User: The target is a DUF370 domain-containing protein from Eubacteriales.

Target sequence: MNIYFYKIKIVWVIDLYLHLGGDEIVNIKDIVAIMDIEKTTLSPLTREFLKMAEEEGFIKTIIDGEIPKSFIVAYKNGMQVIYLSPLSVTTLYRRYKKLEMLRRQAIG

Starting nanobody, numbered sequentially along the chain: QVQLVESGGGLVQAGGSLRLSCAASGRTSYIYSMAWFRQAPGKEREFVAAVEARGNTEYADSVKGRFTISRDNAKNTVFLQMNSLKPEDTAVYYCAAGKSIMLWDRPERYDYWGQGTQVTVSS

Model: All structures and binding effects described here are computed, not measured.

User: Does p.Arg54Gln in the binder improve binding to the target?

Model: No, it makes predicted binding far worse. Arg54, in CDR2, rests against Ile67 in a target loop, whereas the Gln mutant cannot be placed on the target with confidence. Losing arginine's long hydrocarbon stem may matter, but without a reliable structure that is a guess. The starting design remains the incumbent.

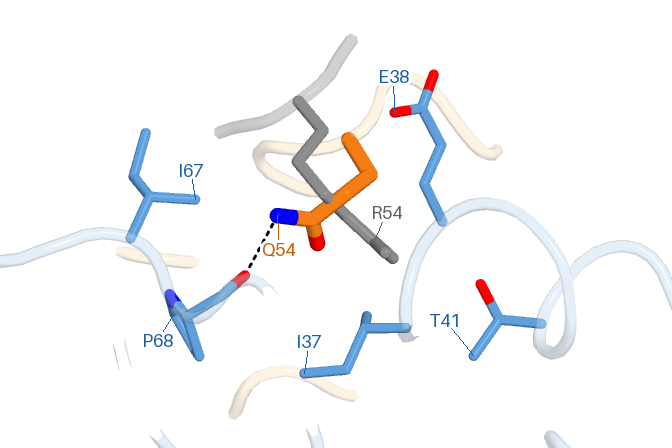
Binder swap p.Arg54Gln near target Ile37, Glu38, Thr41, Ile67 and Pro68, with the old side chain gray, the new one orange and target residues blue. Here and below, any dashes link polar atoms that lie close in one sampled model; a bond that most other predictions lack is treated as absent in the text.

User: I'm thinking about p.Arg109Lys for the binder. Worth it?

Model: Probably, yes. A gain in binding is predicted. In CDR3, Lys109 lies against the target's helical Glu55 and forms a salt bridge with it, just as Arg did. Binder Trp104 also gains contact with target Glu54, which may help, but the contacts at 109 itself don't explain the gain. This mutant becomes the incumbent.

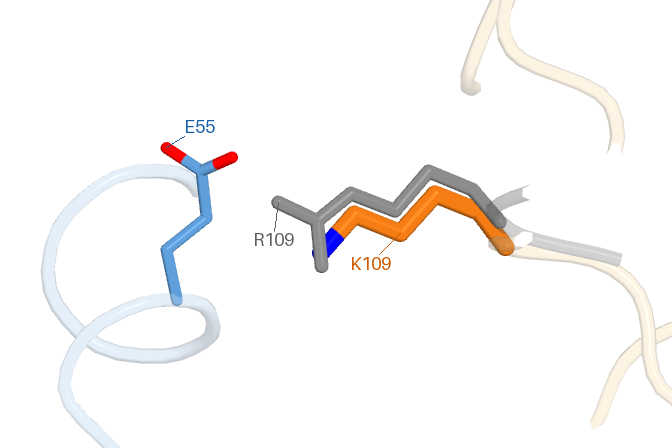
Binder swap p.Arg109Lys beside target Glu55.

User: Is binding preserved, improved, or reduced following p.Tyr32His, p.Arg54Tyr and p.Met102Val together?

Model: Improved, in the prediction. The incumbent's Arg54 leans on target Glu38, while Tyr54 spreads across Ile37, Glu38 and Ile67 and hydrogen-bonds to the Pro68 backbone. In CDR1, His32 keeps Tyr's contact with target Ile67 and Pro68 but loses its hold on Gly65 and Glu66. In CDR3, Val102 stays against target Leu50 and Lys51 but gives up Arg47.

Elsewhere, binder Asn56 gains a hydrogen bond to Thr41 and contact with Arg47, and binder Trp104 gains a hydrogen bond to Glu54. This mutant alone can't show which swap helps, and all three enter the incumbent.

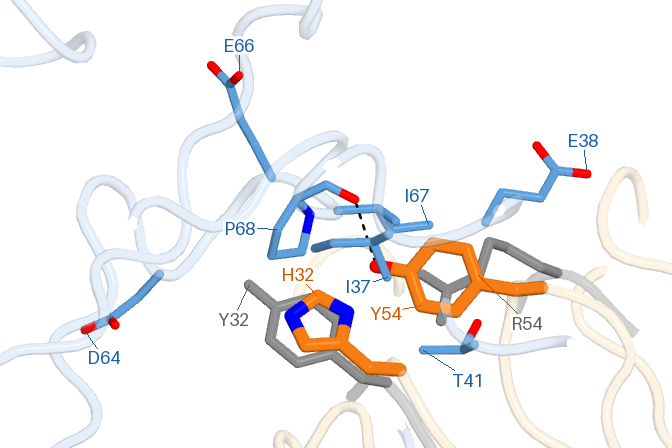
Binder swaps p.Tyr32His and p.Arg54Tyr with target Ile37, Glu38, Thr41, Asp64, Glu66, Ile67 and Pro68.

User: Does combining p.Ser100Arg, p.Leu103Ala and p.Arg106Gln improve binding?

Model: No, it is expected to make binding worse. All three sit in CDR3. Arg100 replaces serine's hydrogen bond to target Glu54 with a salt bridge, and Ala103 makes a backbone hydrogen bond to Lys51, which Leu only grazed. Neutral Gln106, however, loses the salt bridge to Glu55.

Binder Val102 gains contact with target Arg47 while Asn56 loses it, and Trp104 loses its hydrogen bond to Glu54. No single swap can be blamed, and none is kept.

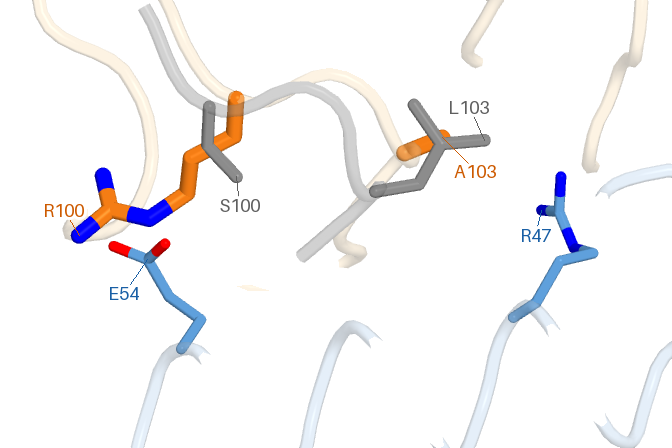
Binder swaps p.Ser100Arg and p.Leu103Ala with target Arg47 and Glu54.

User: I'm considering p.Ile101Trp. Worth it?

Model: Probably not; binding is predicted to fall sharply. Ile101, in CDR3, nestles among the target's Ile37, Pro68 and strand residue Leu84. Trp leaves that hydrophobic cluster for Thr41 and Leu50, and binder His32 loses Pro68. The indole ring is probably too bulky for the space that isoleucine fills. The incumbent keeps Ile101.

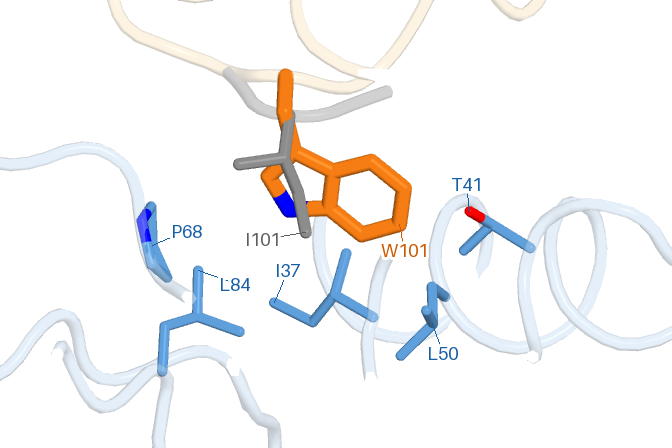
Binder swap p.Ile101Trp among target Ile37, Thr41, Leu50, Pro68 and Leu84.

User: Is binding preserved, improved, or reduced following p.Ser29Tyr?

Model: Reduced, as modelled. Ser29, in CDR1, hydrogen-bonds to the backbone of target Gly65, while Tyr merely lies against that residue. Binder His32 also loses Pro68, and Ala53 loses Ile67. The large ring may disturb how the binder sits along this loop, so Ser29 stays.

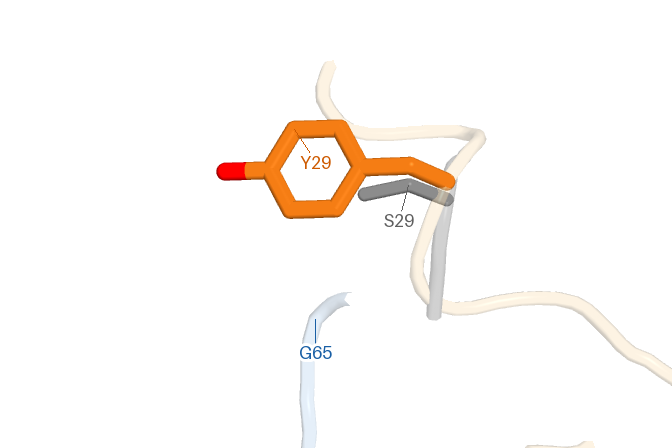
Binder swap p.Ser29Tyr beside target Gly65.

User: Does p.Tyr54Arg improve binding?

Model: No, restoring Arg makes predicted binding worse. It still touches target Glu38 and adds a hydrogen bond to Thr41, but gives up Ile37, Ile67 and the bond to the Pro68 backbone. Binder His32, Ala53 and Asn56 lose their links to Pro68, Ile67 and Thr41, respectively.

This isolates one of the earlier combined swaps and supports Tyr54, whose ring seems better suited to spanning the target's helix and loop. The incumbent stands.

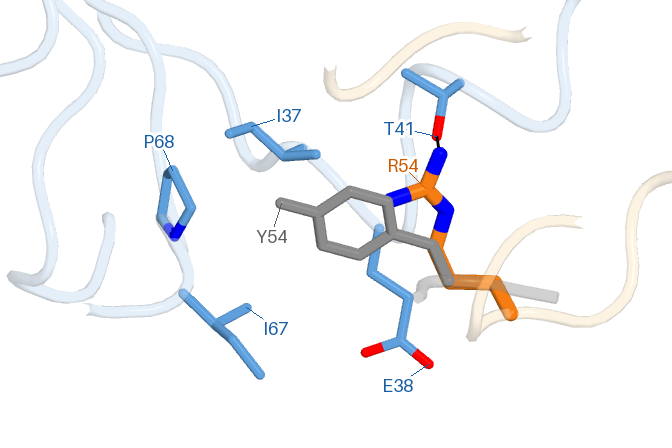
Binder swap p.Tyr54Arg with target Ile37, Glu38, Thr41, Ile67 and Pro68.

User: What about p.His32Asn? Worth it?

Model: Not for binding; little change is expected. His32 sits against target Ile67 and Pro68, which the smaller Asn only brushes. That suggests close packing at this CDR1 position contributes little. The incumbent retains His32.

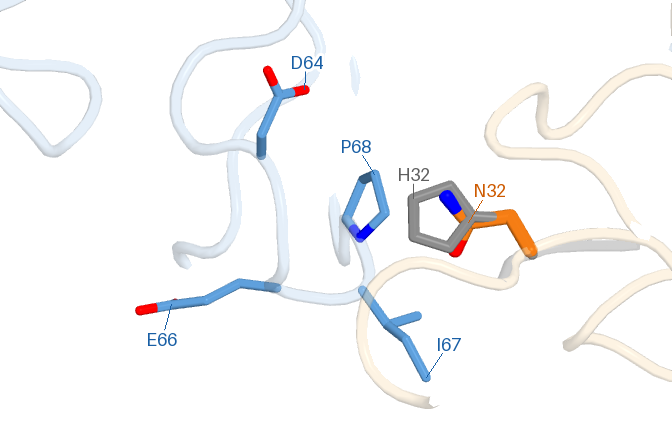
Binder swap p.His32Asn near target Asp64, Glu66, Ile67 and Pro68.

User: Is binding preserved, improved, or reduced following p.Tyr54Thr?

Model: Reduced, according to the prediction. Of tyrosine's target partners, Thr keeps only Glu38, probably because it is too short to span helix and loop. Binder Ala53 loses Ile67, and Asn56 loses Thr41 and Arg47. A new salt bridge from binder Lys99 to target Asp64 doesn't appear to compensate. Tyr54 stays.

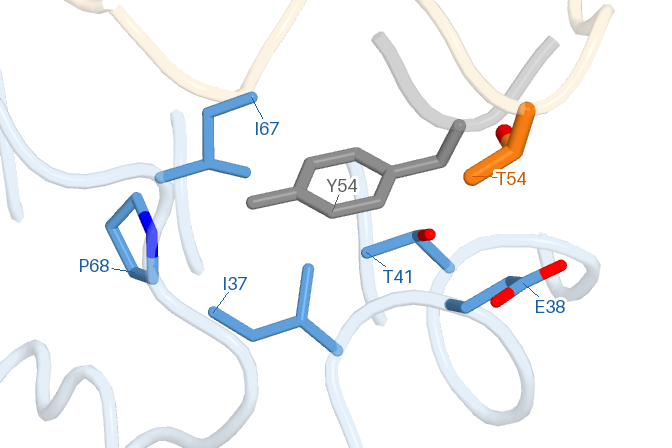
Binder swap p.Tyr54Thr with target Ile37, Glu38, Thr41, Ile67 and Pro68.

User: Does p.Asn56Ala improve binding?

Model: No, computed binding gets worse. Asn56, in CDR2, hydrogen-bonds to target Thr41 and lies against Arg47, while Ala hardly reaches either. Binder Glu58 gains a salt bridge to Arg47, but His32 loses Ile67. The missing amide is a likely cause, since a methyl group cannot hydrogen-bond. The incumbent is unchanged.

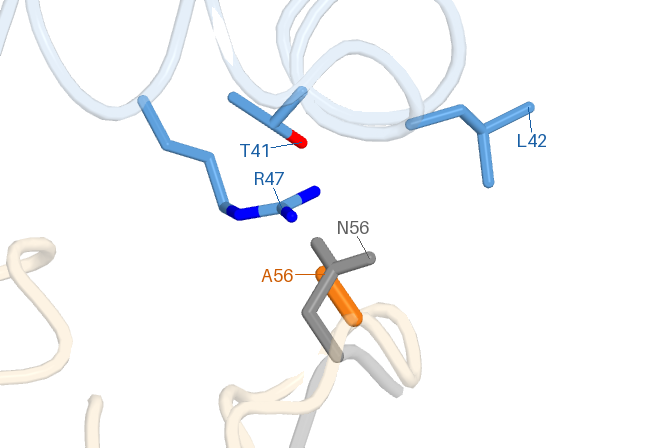
Binder swap p.Asn56Ala near target Thr41, Leu42 and Arg47.

User: I'm thinking about p.His32Tyr, p.Tyr54Asn and p.Trp104Arg together. Worth it?

Model: Probably not; a large fall in binding is predicted. In the incumbent, His32 and Tyr54 engage the target loop, while Trp104 in CDR3 covers the helical Lys51, Glu54 and Glu55 and hydrogen-bonds to Glu54. The mutant yields no trustworthy complex, so its contacts can't be read. Removing aromatic rings from both areas may be costly, but the swaps can't be separated. All three are dropped.

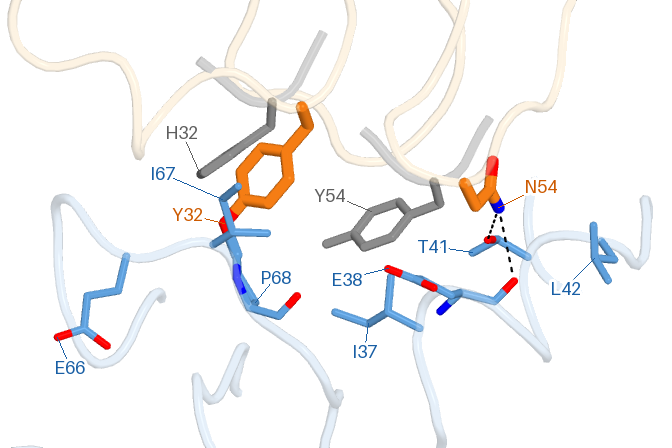
Binder swaps p.Tyr54Asn and p.His32Tyr with target Ile37, Glu38, Thr41, Leu42, Glu66, Ile67 and Pro68.

User: Is binding preserved, improved, or reduced following p.Ala53Val?

Model: Improved, and by a large predicted margin. Both Ala and Val at this CDR2 position touch target Ile67, and binder His32 actually loses Pro68. Valine's extra methyl groups may fit more snugly against the hydrophobic isoleucine, though the contacts alone don't explain so large a gain. This mutant is the new incumbent.

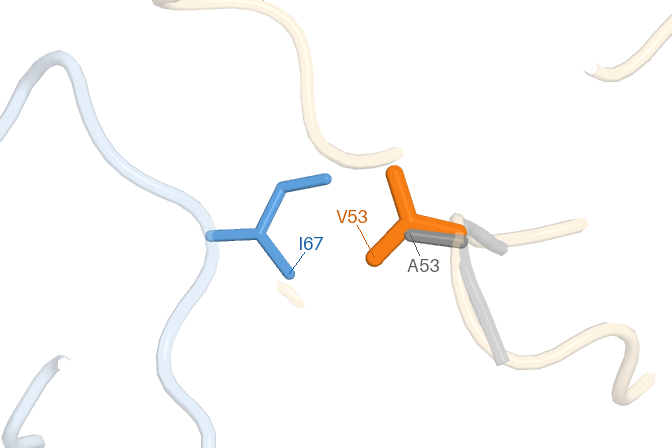
Binder swap p.Ala53Val beside target Ile67.

User: Does p.Arg106Asn improve binding?

Model: No, it is predicted to weaken binding. Arg106 forms a salt bridge with target Glu55, whereas the short, neutral Asn makes no lasting contact. Gln lost the same bridge earlier, and this lone swap suggests that arginine's charge and reach matter. Arg106 stays.

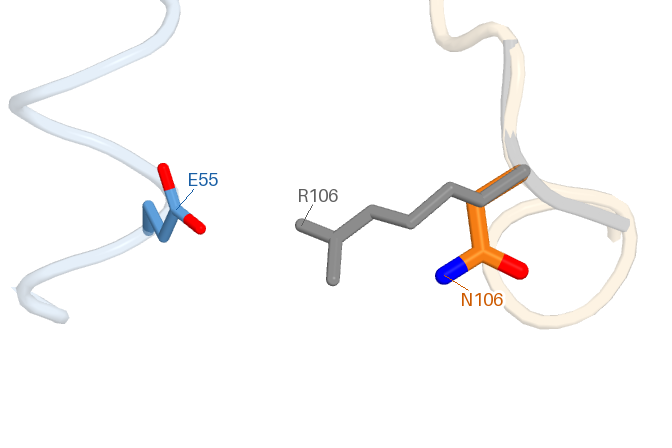
Binder swap p.Arg106Asn near target Glu55.

User: How about p.Val102Met? Worth it?

Model: Not for binding; no real change is expected. Val and Met both lie against target Leu50, Lys51 and Glu54, and binder Leu103 gains a backbone hydrogen bond to Lys51 without evident benefit. Either hydrophobic side chain seems to serve, which hints that Val102 contributed little to the earlier combined gain. The incumbent keeps Val.

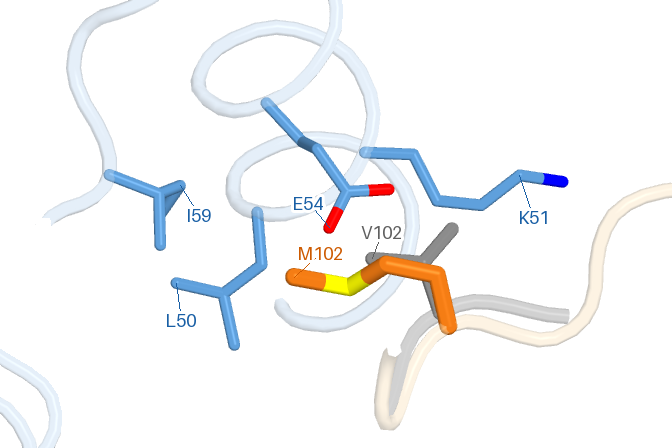
Binder swap p.Val102Met with target Leu50, Lys51, Glu54 and Ile59.

User: Is binding preserved, improved, or reduced following p.Asn56Pro?

Model: Greatly reduced, in the prediction. Here Asn56 hydrogen-bonds to both the side chain and backbone of target Thr41, while Pro keeps only the contact with Arg47. Binder His32 trades its hydrogen bond to the Glu66 backbone for contact with Pro68, and Ser29 bonds to the Gly65 backbone.

Like Ala, Pro lacks the amide, and its rigid ring may also distort CDR2, which could explain the steeper drop. Asn56 stays.

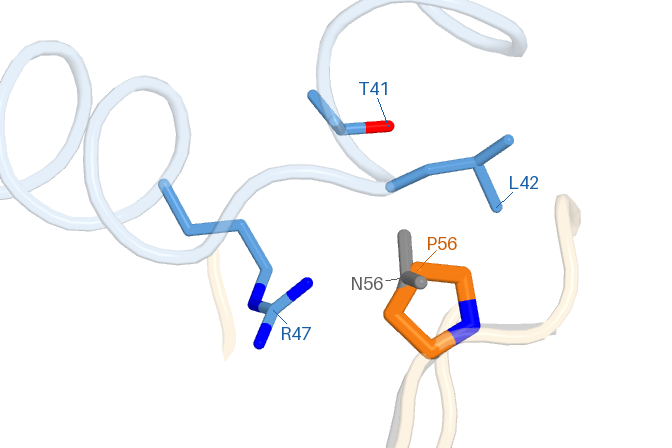
Binder swap p.Asn56Pro near target Thr41, Leu42 and Arg47.

User: Does p.Leu103Val improve binding?

Model: No, it's predicted to be roughly neutral. Leu and Val both only skim target Lys51, so this side chain probably contributes little. Elsewhere, binder Ser29 meets Gly65 and Glu58 forms a salt bridge with Lys51, while His32 loses its bond to the Glu66 backbone and Val102 loses Glu54. The incumbent stands.

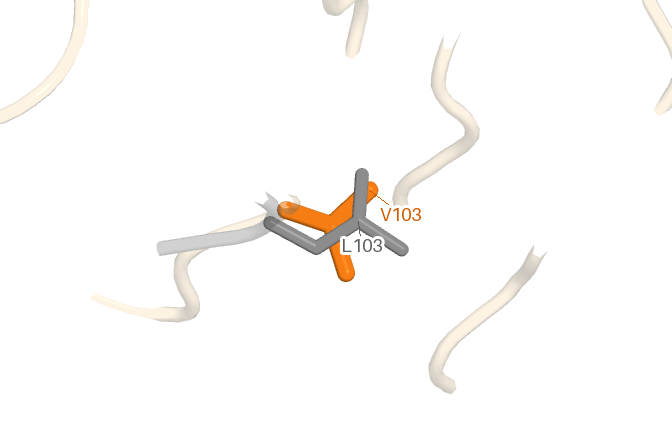
Binder swap p.Leu103Val, with no target residue close enough to be drawn.

User: Which design is best overall?

Model: The incumbent carrying p.Tyr32His, p.Ala53Val, p.Arg54Tyr, p.Met102Val and p.Arg109Lys. It is predicted to bind far better than the starting design, with a confidently modelled interface.

Final sequence: QVQLVESGGGLVQAGGSLRLSCAASGRTSYIHSMAWFRQAPGKEREFVAAVEVYGNTEYADSVKGRFTISRDNAKNTVFLQMNSLKPEDTAVYYCAAGKSIVLWDRPEKYDYWGQGTQVTVSS

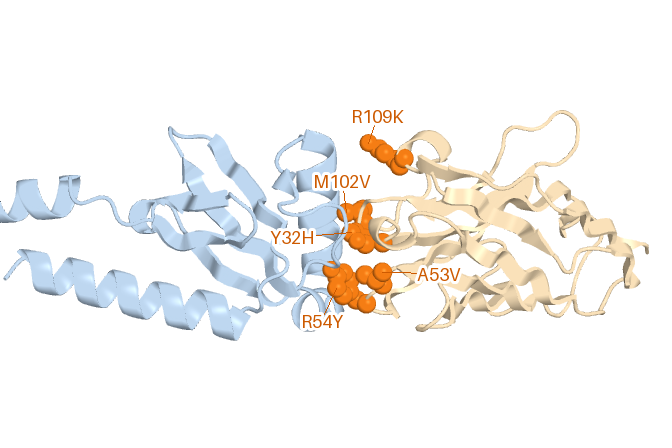
The whole final complex, with the target pale blue, the binder pale orange and side chains that differ from the start as orange spheres.

User: What does this target want from a binder?

Model: The predictions favor a close hydrophobic fit around target Ile37, Ile67, Pro68 and Leu84. The binder supplies it with Val53 against Ile67, Ile101 in the cluster, and Tyr54 spanning helix and loop while hydrogen-bonding to the Pro68 backbone. Nearby, they favor Asn56 as a hydrogen-bonding partner for target Thr41.

Along the target's Leu50 to Glu55 stretch, they favor Val or Met at binder position 102 and positively charged Arg106 facing Glu55. Lys is preferred to Arg at 109, although its salt bridge is not among the final design's contacts. Binder Ser100 and Trp104 hydrogen-bond to Glu54, and Tyr30 touches Asp64 and Gly65, but none is tested alone. Binder position 32 tolerates Asn, and 103 tolerates Val.

The predictions argue against bulky rings at binder positions 29 and 101, trading Tyr54 for a smaller polar or charged residue, removing the amide at 56, and neutralizing 106.